Researcher: The target is UPF0102 protein H9943_09415 from Oscillospiraceae: MDARTLGAYGESLAAAYYRKQGFEIITANYRTRMGEVDLIVSNGKLLIFVEVKARSRGALAPGRCAVTKSKQRRVIAAAKAYLASHPEWDCAMRFDVYEVTQRGMDYEEICIENAFMV

The starting nanobody, numbered sequentially, is: QVQLQESGGGLVQAGGSLRLSCAASGTNFSIYLWGWYRQAPGKQREWVAGINALDITRYADFVKGRFTISRDNAKNTVFLQMNSLKPEDTAVYYCNRRARKRSGADDPWGKGTQVTVSS

Backbone model:
Amino acid sequence: MDARTLGAYGESLAAAYYRKQGFEIITANYRTRMGEVDLIVSNGKLLIFVEVKARSRGALAPGRCAVTKSKQRRVIAAAKAYLASHPEWDCAMRFDVYEVTQRGMDYEEICIENAFMV
Amino acid sequence: QVQLQESGGGLVQAGGSLRLSCAASGTNFSIYLWGWYRQAPGKQREWVAGINALDITRYADFVKGRFTISRDNAKNTVFLQMNSLKPEDTAVYYCNRRARKRSGADDPWGKGTQVTVSS
Repeated sequence: MDARTLGAYGESLAAAYYRKQGFEIITANYRTRMGEVDLIVSNGKLLIFVEVKARSRGALAPGRCAVTKSKQRRVIAAAKAYLASHPEWDCAMRFDVYEVTQRGMDYEEICIENAFMV
Repeated sequence: QVQLQESGGGLVQAGGSLRLSCAASGTNFSIYLWGWYRQAPGKQREWVAGINALDITRYADFVKGRFTISRDNAKNTVFLQMNSLKPEDTAVYYCNRRARKRSGADDPWGKGTQVTVSS
């Protein structure tokens, strides 16, 4: 599976995971000049900004260690832009990383809750 | 489960400043919306300021730029810097994690910290 297709599939796996946890997908692939967020999900009490990391076995960096501070800043900037446009959100909020690792025909999925903070 | 400890109050002259602290334990501090509230004798407790997980802040109208809420996730602590204090700011000040829209949490209030502003 090429990287673009793996990325899109990883996002669909993440969305399915959060739906099973009782979350709705508020938006996907939210982009601004300052940054981007792969998924924004909520269950009414908690709003989660999700970065999806999809890679194949043998990638040079582990998924959990691959979200750089620069990327974290871009996700945070996009989250702030989203909230400026949607002031109705007045609840708990966090940043998750959803890691998808392709191992041949199989996939490992790991949700890293509260992976980084402002 | 949540434990709250307010501190930093005291007696101060009008025009003076105080910095309140609230240490929280027994909770995942960083994800919640935290607020400062105050209660003067004979009055209902009222919201003063709030800060969310992204450090976005809101203030009650009576604050008029005199107070600044902040947080330190490493210390599990929320702060209220109070400047240009007036006698009407005299109250017991409390912190709590209450989301205005979605608050249903029955977290206990702490003991608070007394702020007394003399004229």

Modeller: Every structure and every effect on binding described here is a computational estimate, not a measurement.

Researcher: The first trial pairs S30Y in CDR1 with L54W in CDR2. S30 hydrogen-bonds to target N114 and touches M117; L54 nestles among target A79, K80, L83, M93, F95 and V118. Is the binder stickier?

Modeller: No, it is predicted to be far less sticky, with no reliable bound pose. The aromatic rings may be too bulky, though either change could be responsible.

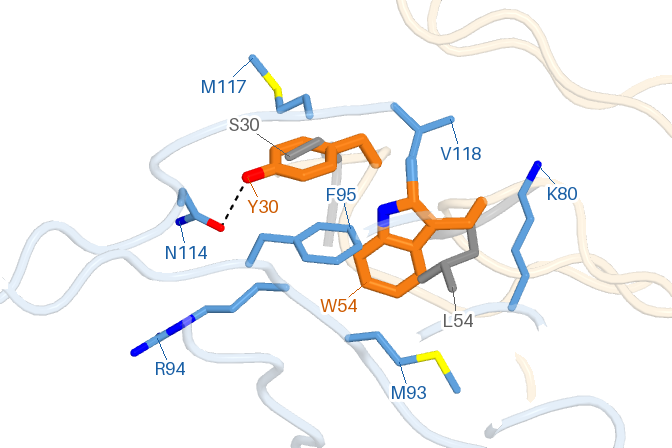
Binder S30Y and L54W near target K80, M93, N114 and M117, with old side chains gray, new ones orange and target residues blue. In every panel, a dashed line is a polar contact in that particular model; the text follows the consensus of the predictions, so the two can differ.

Researcher: Binder I31 forms a backbone-to-backbone hydrogen bond with target M93 and touches R94. In CDR3, R100's backbone bonds to target D90. How would you classify I31P with R100H?

Modeller: As strongly affinity-reducing in the prediction. No convincing complex emerges. Proline lacks a backbone NH and could disrupt the pairing with M93, but R100H may contribute.

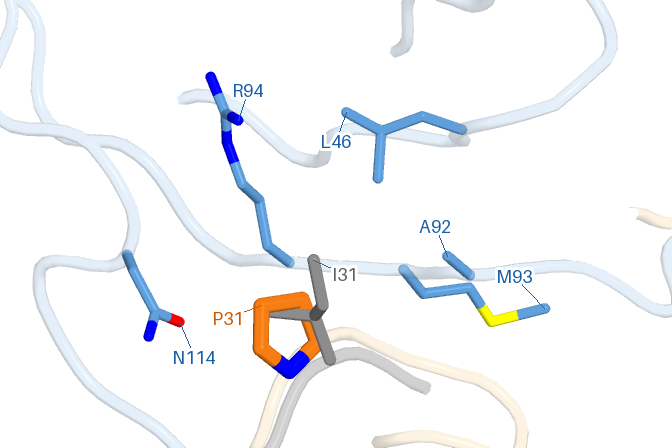
Binder I31P beside target A92, M93 and R94.

Researcher: Binder K101 only grazes target E88 and D90. What would you expect from K101A?

Modeller: Expect stronger binding, probably; this becomes the baseline. A101 rests against target D90, and their backbones hydrogen-bond. The smaller side chain may let CDR3 approach more closely.

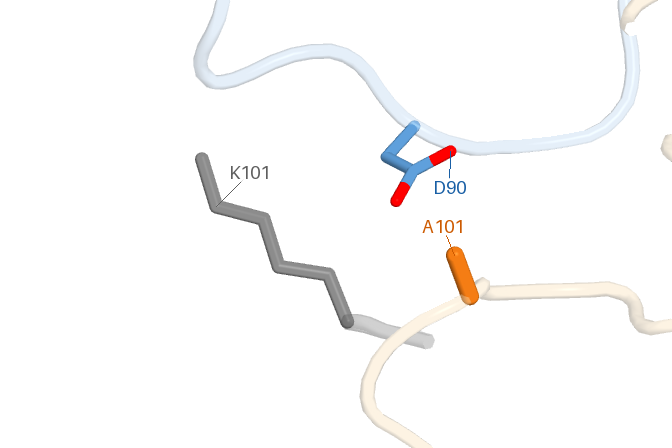
Binder K101A beside target D90.

Researcher: In CDR2, N52 just brushes target L83 and M93. Does N52V improve on the baseline?

Modeller: No, predicted binding declines sharply, and the pose is uncertain. Such faint contacts don't explain the loss; asparagine may support the loop's shape.

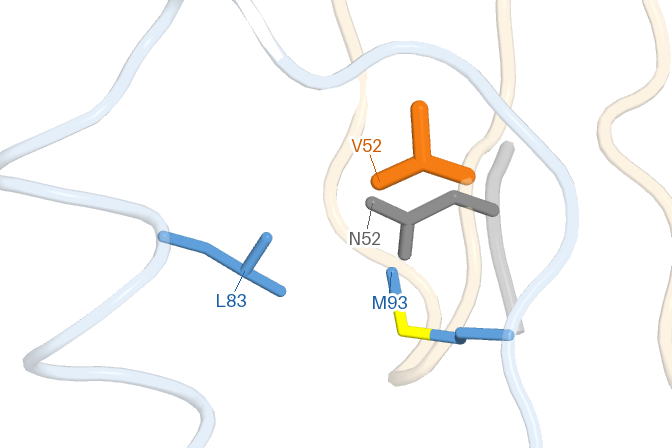
Binder N52V near target L83 and M93.

Researcher: S30D alters the binder serine that meets target N114 and M117. Is it worse than the baseline?

Modeller: Yes, far worse in the model, with no dependable pose. Aspartate's side chain may be costly to bury, and it cannot donate a hydrogen bond as serine's can.

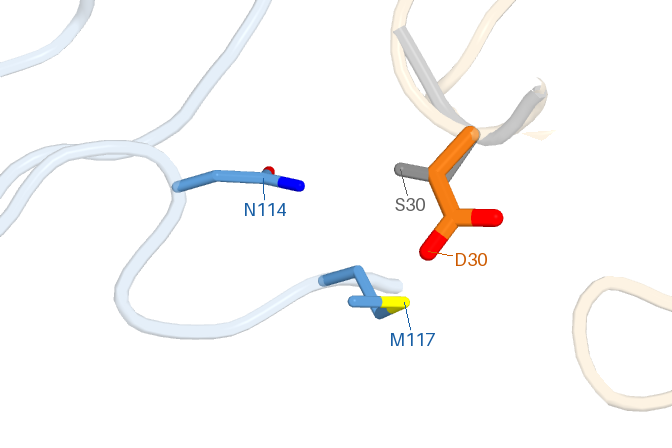
Binder S30D, overlaid on the earlier pose, near target N114 and M117.

Researcher: Binder I31 contacts target M93 and R94, while binder Y32 leans on target A92. With I31L and Y32W, is binding stronger or weaker?

Modeller: Much weaker, by prediction, and the binder cannot be placed confidently. Isoleucine's branching may favor the extended backbone that pairs with M93, or tryptophan may crowd A92.

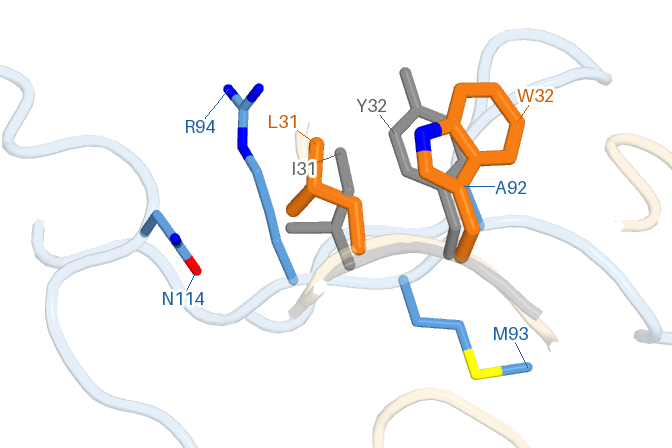
Binder I31L and Y32W near target A92, M93 and R94.

Researcher: Binder S30 bonds to target N114, whereas G104 in CDR3 has no lasting target contact. Do S30N and G104E make the binder stickier?

Modeller: Yes, it is computed to be stickier, and both changes carry forward. N30 keeps the bond to target N114 and the contact with M117, while E104 finds no steady partner. The contacts don't explain the gain.

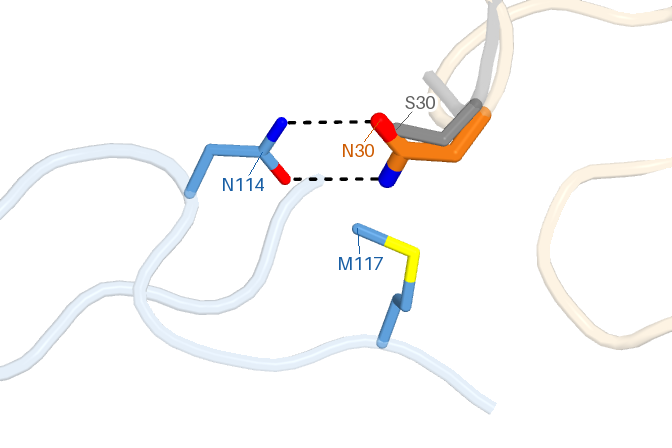
Binder S30N beside target N114 and M117.

Researcher: Binder N30 now holds those N114 and M117 contacts. Is N30Q affinity-enhancing, affinity-reducing or neutral?

Modeller: Strongly affinity-reducing, as modelled. Q30 still touches target M117 but loses the N114 bond. An extra methylene probably carries the amide out of position.

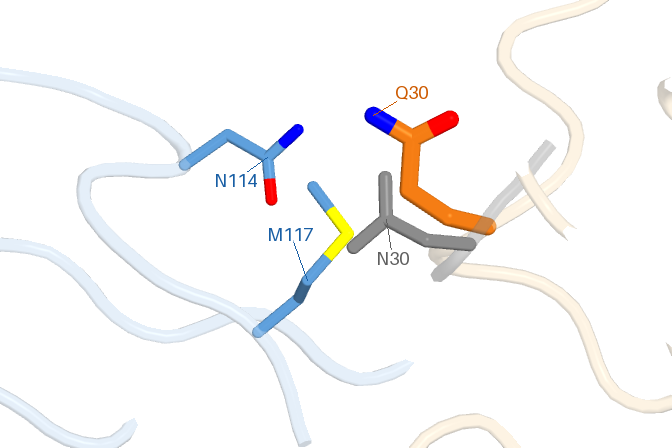
Binder N30Q beside target N114 and M117.

Researcher: Next come N30S, R100L and A101K. On the target, N30 bonds to N114, R100 now bonds to G44's backbone and touches C91, and A101 pairs with D90. What should I expect?

Modeller: Expect much weaker binding. S30 keeps that position's contacts and L100 meets target A92, but K101 loses the D90 pairing and only skims target K45. Undoing the earlier alanine gain is a plausible contributor.

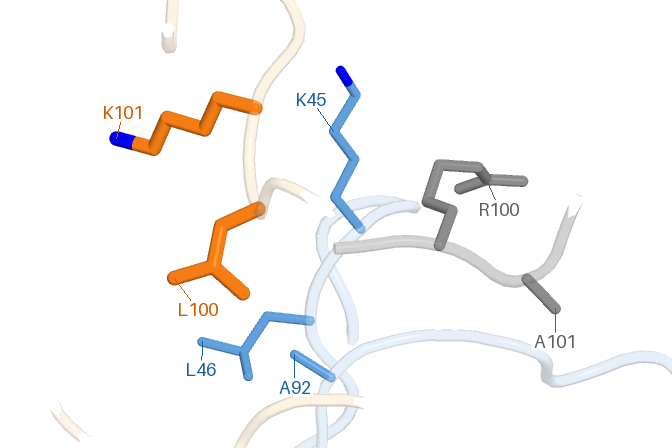
Binder R100L and A101K near target K45, L46 and A92.

Researcher: N30P replaces the binder asparagine at target N114 and M117. Does binding improve over the baseline?

Modeller: No, computed binding falls steeply. P30 retains the M117 contact, but its side chain cannot hydrogen-bond to N114, and its ring may distort the loop.

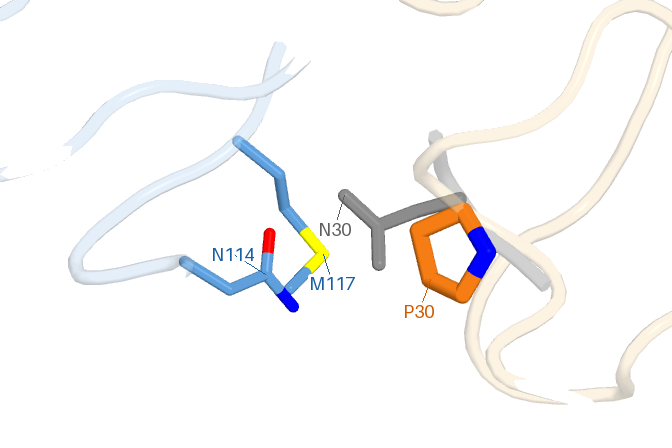
Binder N30P beside target N114 and M117.

Researcher: Binder L33 lies against target D90 and C91, and binder L54 occupies the patch around target L83 and F95. Is L33Y with L54V worse than the baseline?

Modeller: Yes, predicted binding is far worse. Y33 hardly reaches target D90. V54 touches target K80, L83, F95 and V118 but loses A79 and M93. Poorer packing at either site could account for it.

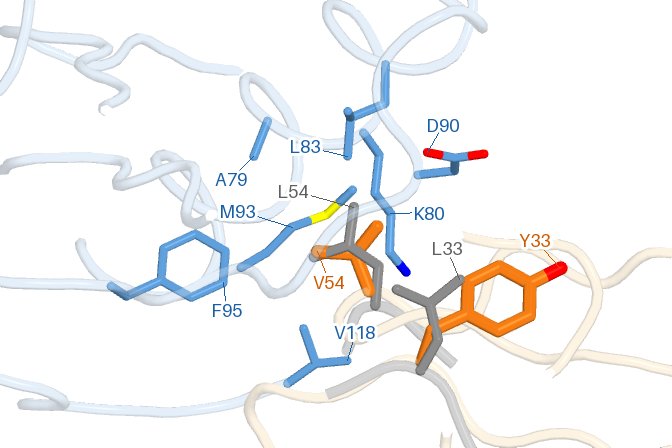
Binder L33Y and L54V near target A79, L83, D90, M93 and F95.

Researcher: Binder Y32 touches target A92, and binder L33 touches target D90 and C91. Pick a word for Y32L with L33Y: stronger or weaker?

Modeller: Weaker, by a wide predicted margin, with no trustworthy pose. Tyrosine may fit poorly at 33, although neither trial containing it isolates its effect.

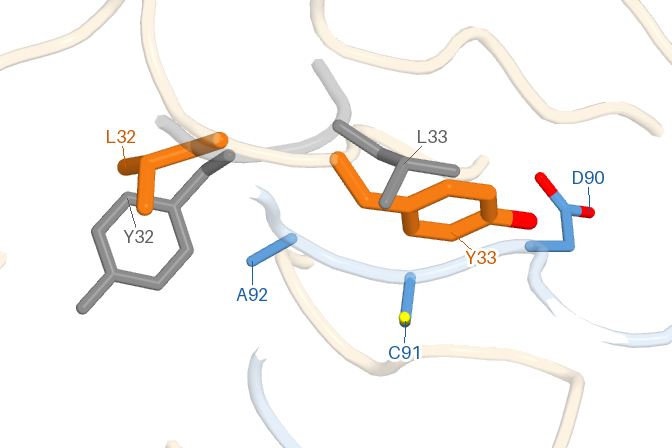
Binder Y32L and L33Y near target D90, C91 and A92.

Researcher: L33I alters that same leucine at target D90 and C91, and A99T alters a CDR3 residue whose backbone pairs with target A92. Is the combination stickier?

Modeller: Yes, stickier in the prediction, and it becomes the baseline. I33 keeps both contacts, while T99 preserves the pairing and also reaches target K45. Both side chains branch near the backbone, which may favor an extended conformation, but their contributions can't be separated.

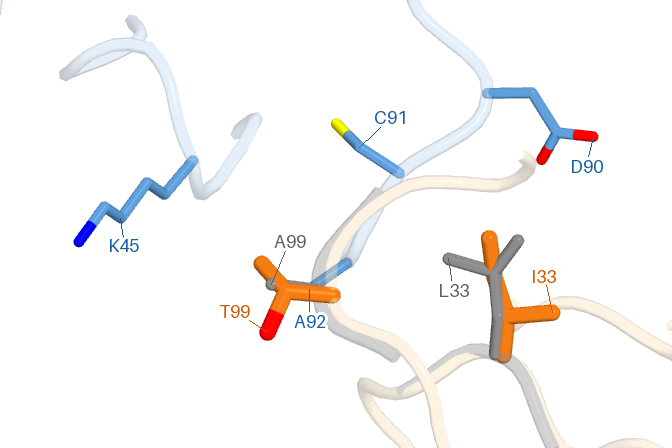
Binder L33I and A99T near target K45, D90, C91 and A92.

Researcher: Binder L54 sits among target A79, K80, L83, M93 and F95, and binder A101 pairs with target D90. How do you classify L54D with A101K?

Modeller: As heavily affinity-reducing in the model, which finds no settled pose. Aspartate would put charge into a mostly hydrophobic patch, and lysine may again cost the D90 pairing.

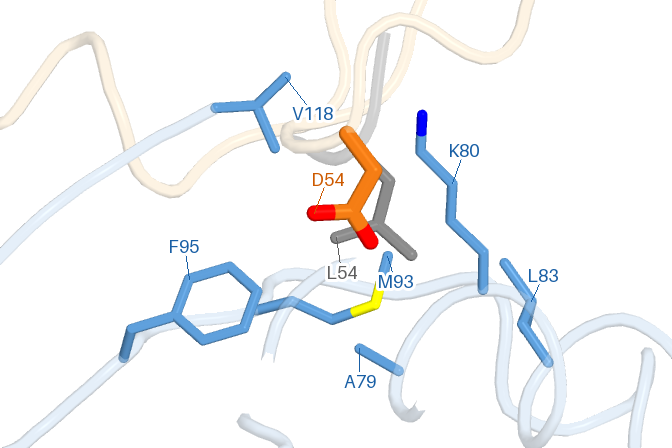
Binder L54D, overlaid on the earlier pose, among target A79, L83, M93 and F95.

Researcher: In CDR1, N28 hydrogen-bonds to target N114, and I33 rests on target D90 and C91. What would N28I with I33S do?

Modeller: Expect far weaker binding. The bound arrangement is unclear. One change removes a hydrogen-bonding amide and the other a packing side chain, so either could matter.

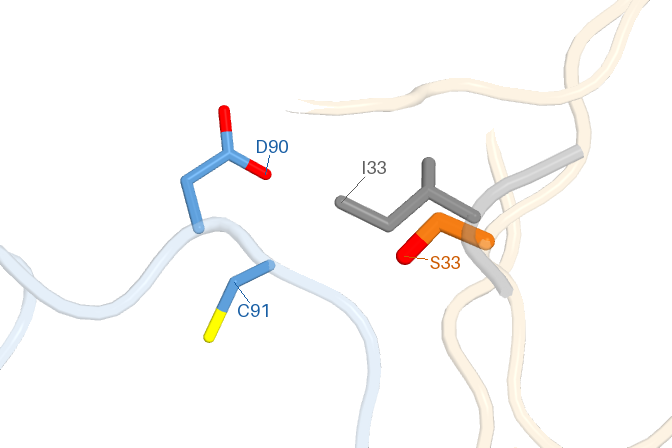
Binder I33S beside target D90 and C91.

Researcher: Binder N28 bonds to target N114, binder R100 bonds to target G44's backbone, and D106 in CDR3 has no stable target contact. Do N28D, R100L and D106G improve binding?

Modeller: No, predicted binding is on a par, so the baseline stays. D28 only grazes target N114, L100 brushes target G44, K45, D90 and C91, and binder I33 loses its D90 contact. The thinner contacts don't explain the unchanged outcome.

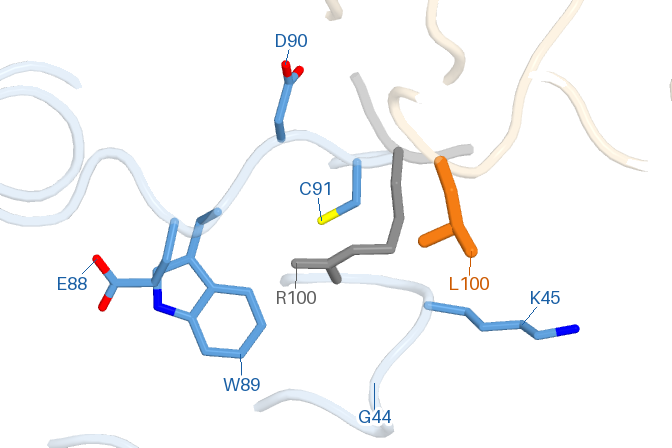
Binder R100L near target G44, K45, D90 and C91.

Researcher: Consider I31L, Y32I and R100K. On the target, I31 meets M93 and R94, Y32 meets A92, and R100 bonds to G44. Is this variant worse?

Modeller: Yes, far worse as computed, without a credible pose. I31L again accompanies a large loss, suggesting that shape matters at 31, but it never appears alone.

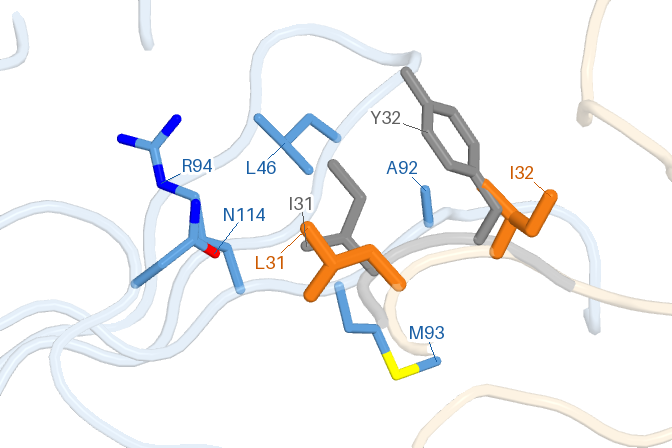
Binder I31L and Y32I near target A92, M93 and R94.

Researcher: N30G, I33A and R100G trim binder residues that contact target N114 and M117, D90 and C91, and G44, respectively. Stronger or weaker?

Modeller: Much weaker, in the prediction. G30 and A33 scarcely touch the target. G100 gains a backbone bond with target D90, and binder I56 meets target L83. However, binder T99 loses target K45 and A92, and binder D55 loses target V118. The losses apparently outweigh the gains.

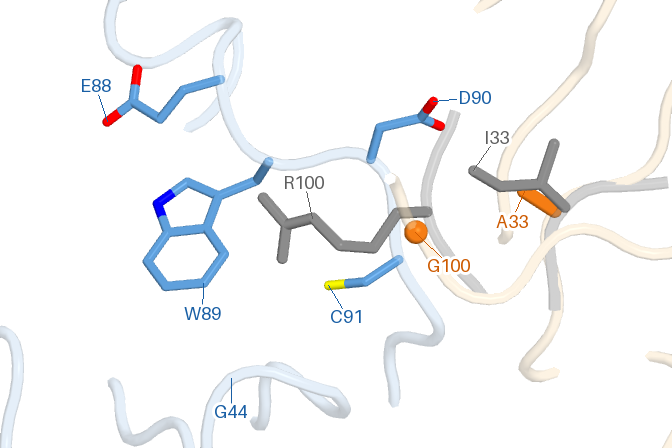
Binder I33A and R100G near target G44, D90 and C91.

Researcher: Binder R100 bonds to target G44's backbone, while binder S103 and D106 lack steady target contacts. Do R100L, S103G and D106G make it stickier?

Modeller: Yes, it is predicted to be stickier, and all three are kept. L100 lies against target K45, which also forms a new salt bridge with binder E104, although binder I33 loses target D90. Neither glycine makes a lasting contact, but they may let CDR3 rearrange. R100L and D106G give no gain alongside N28D, so keeping N28, adding G103 or both could make the difference.

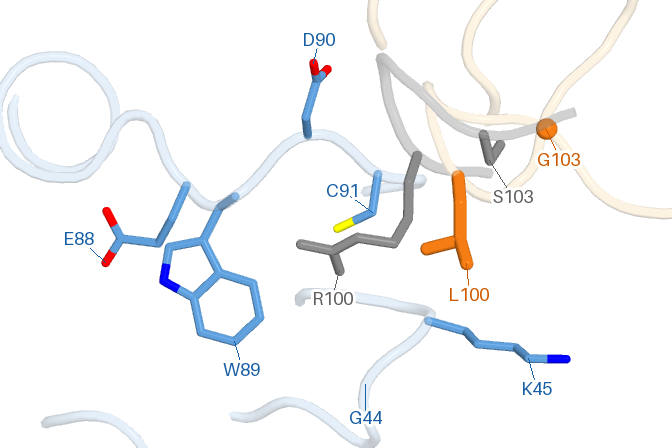
Binder R100L and S103G near target G44, K45 and D90.

Researcher: Which design is best overall?

Modeller: The one carrying S30N, L33I, A99T, R100L, K101A, S103G, G104E and D106G. It has a confidently modelled interface and is predicted to bind far better than the start: QVQLQESGGGLVQAGGSLRLSCAASGTNFNIYIWGWYRQAPGKQREWVAGINALDITRYADFVKGRFTISRDNAKNTVFLQMNSLKPEDTAVYYCNRRTLARGEAGDPWGKGTQVTVSS

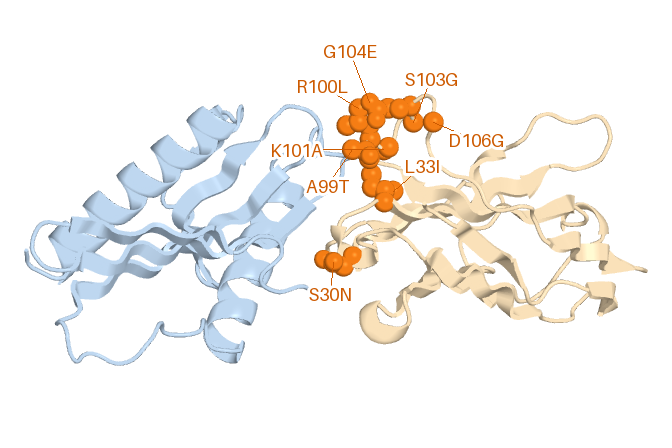
The final complex, with the target pale blue, the binder pale orange and side chains that differ from the start as orange spheres.

Researcher: What does this target want from a binder?

Modeller: The predictions favor backbone pairing, with binder I31, T99 and A101 bonding to target M93, A92 and D90, respectively. Isoleucine is worth retaining at 31, threonine fits at 99, and small alanine beats lysine at 101. They also favor binder leucine at 54, in the largely hydrophobic patch of target A79, K80, L83, M93, F95 and V118, and isoleucine or leucine at 33, against target C91.

Target N114 accepts hydrogen-bonding partners at binder positions 28 and 30, with 30 best kept short, neutral and polar, as asparagine or serine. Target K45 is met by packing from binder T99 and L100 and a salt bridge from E104, although none of those changes is isolated.

In the binder, the predictions argue against aspartate, glutamine or proline at 30, and against valine at 52, however lightly N52 touches the target. Combined changes also suggest keeping Y32 and avoiding proline or leucine at 31, tiny or aromatic residues at 33, and bulkier, shorter or charged ones at 54.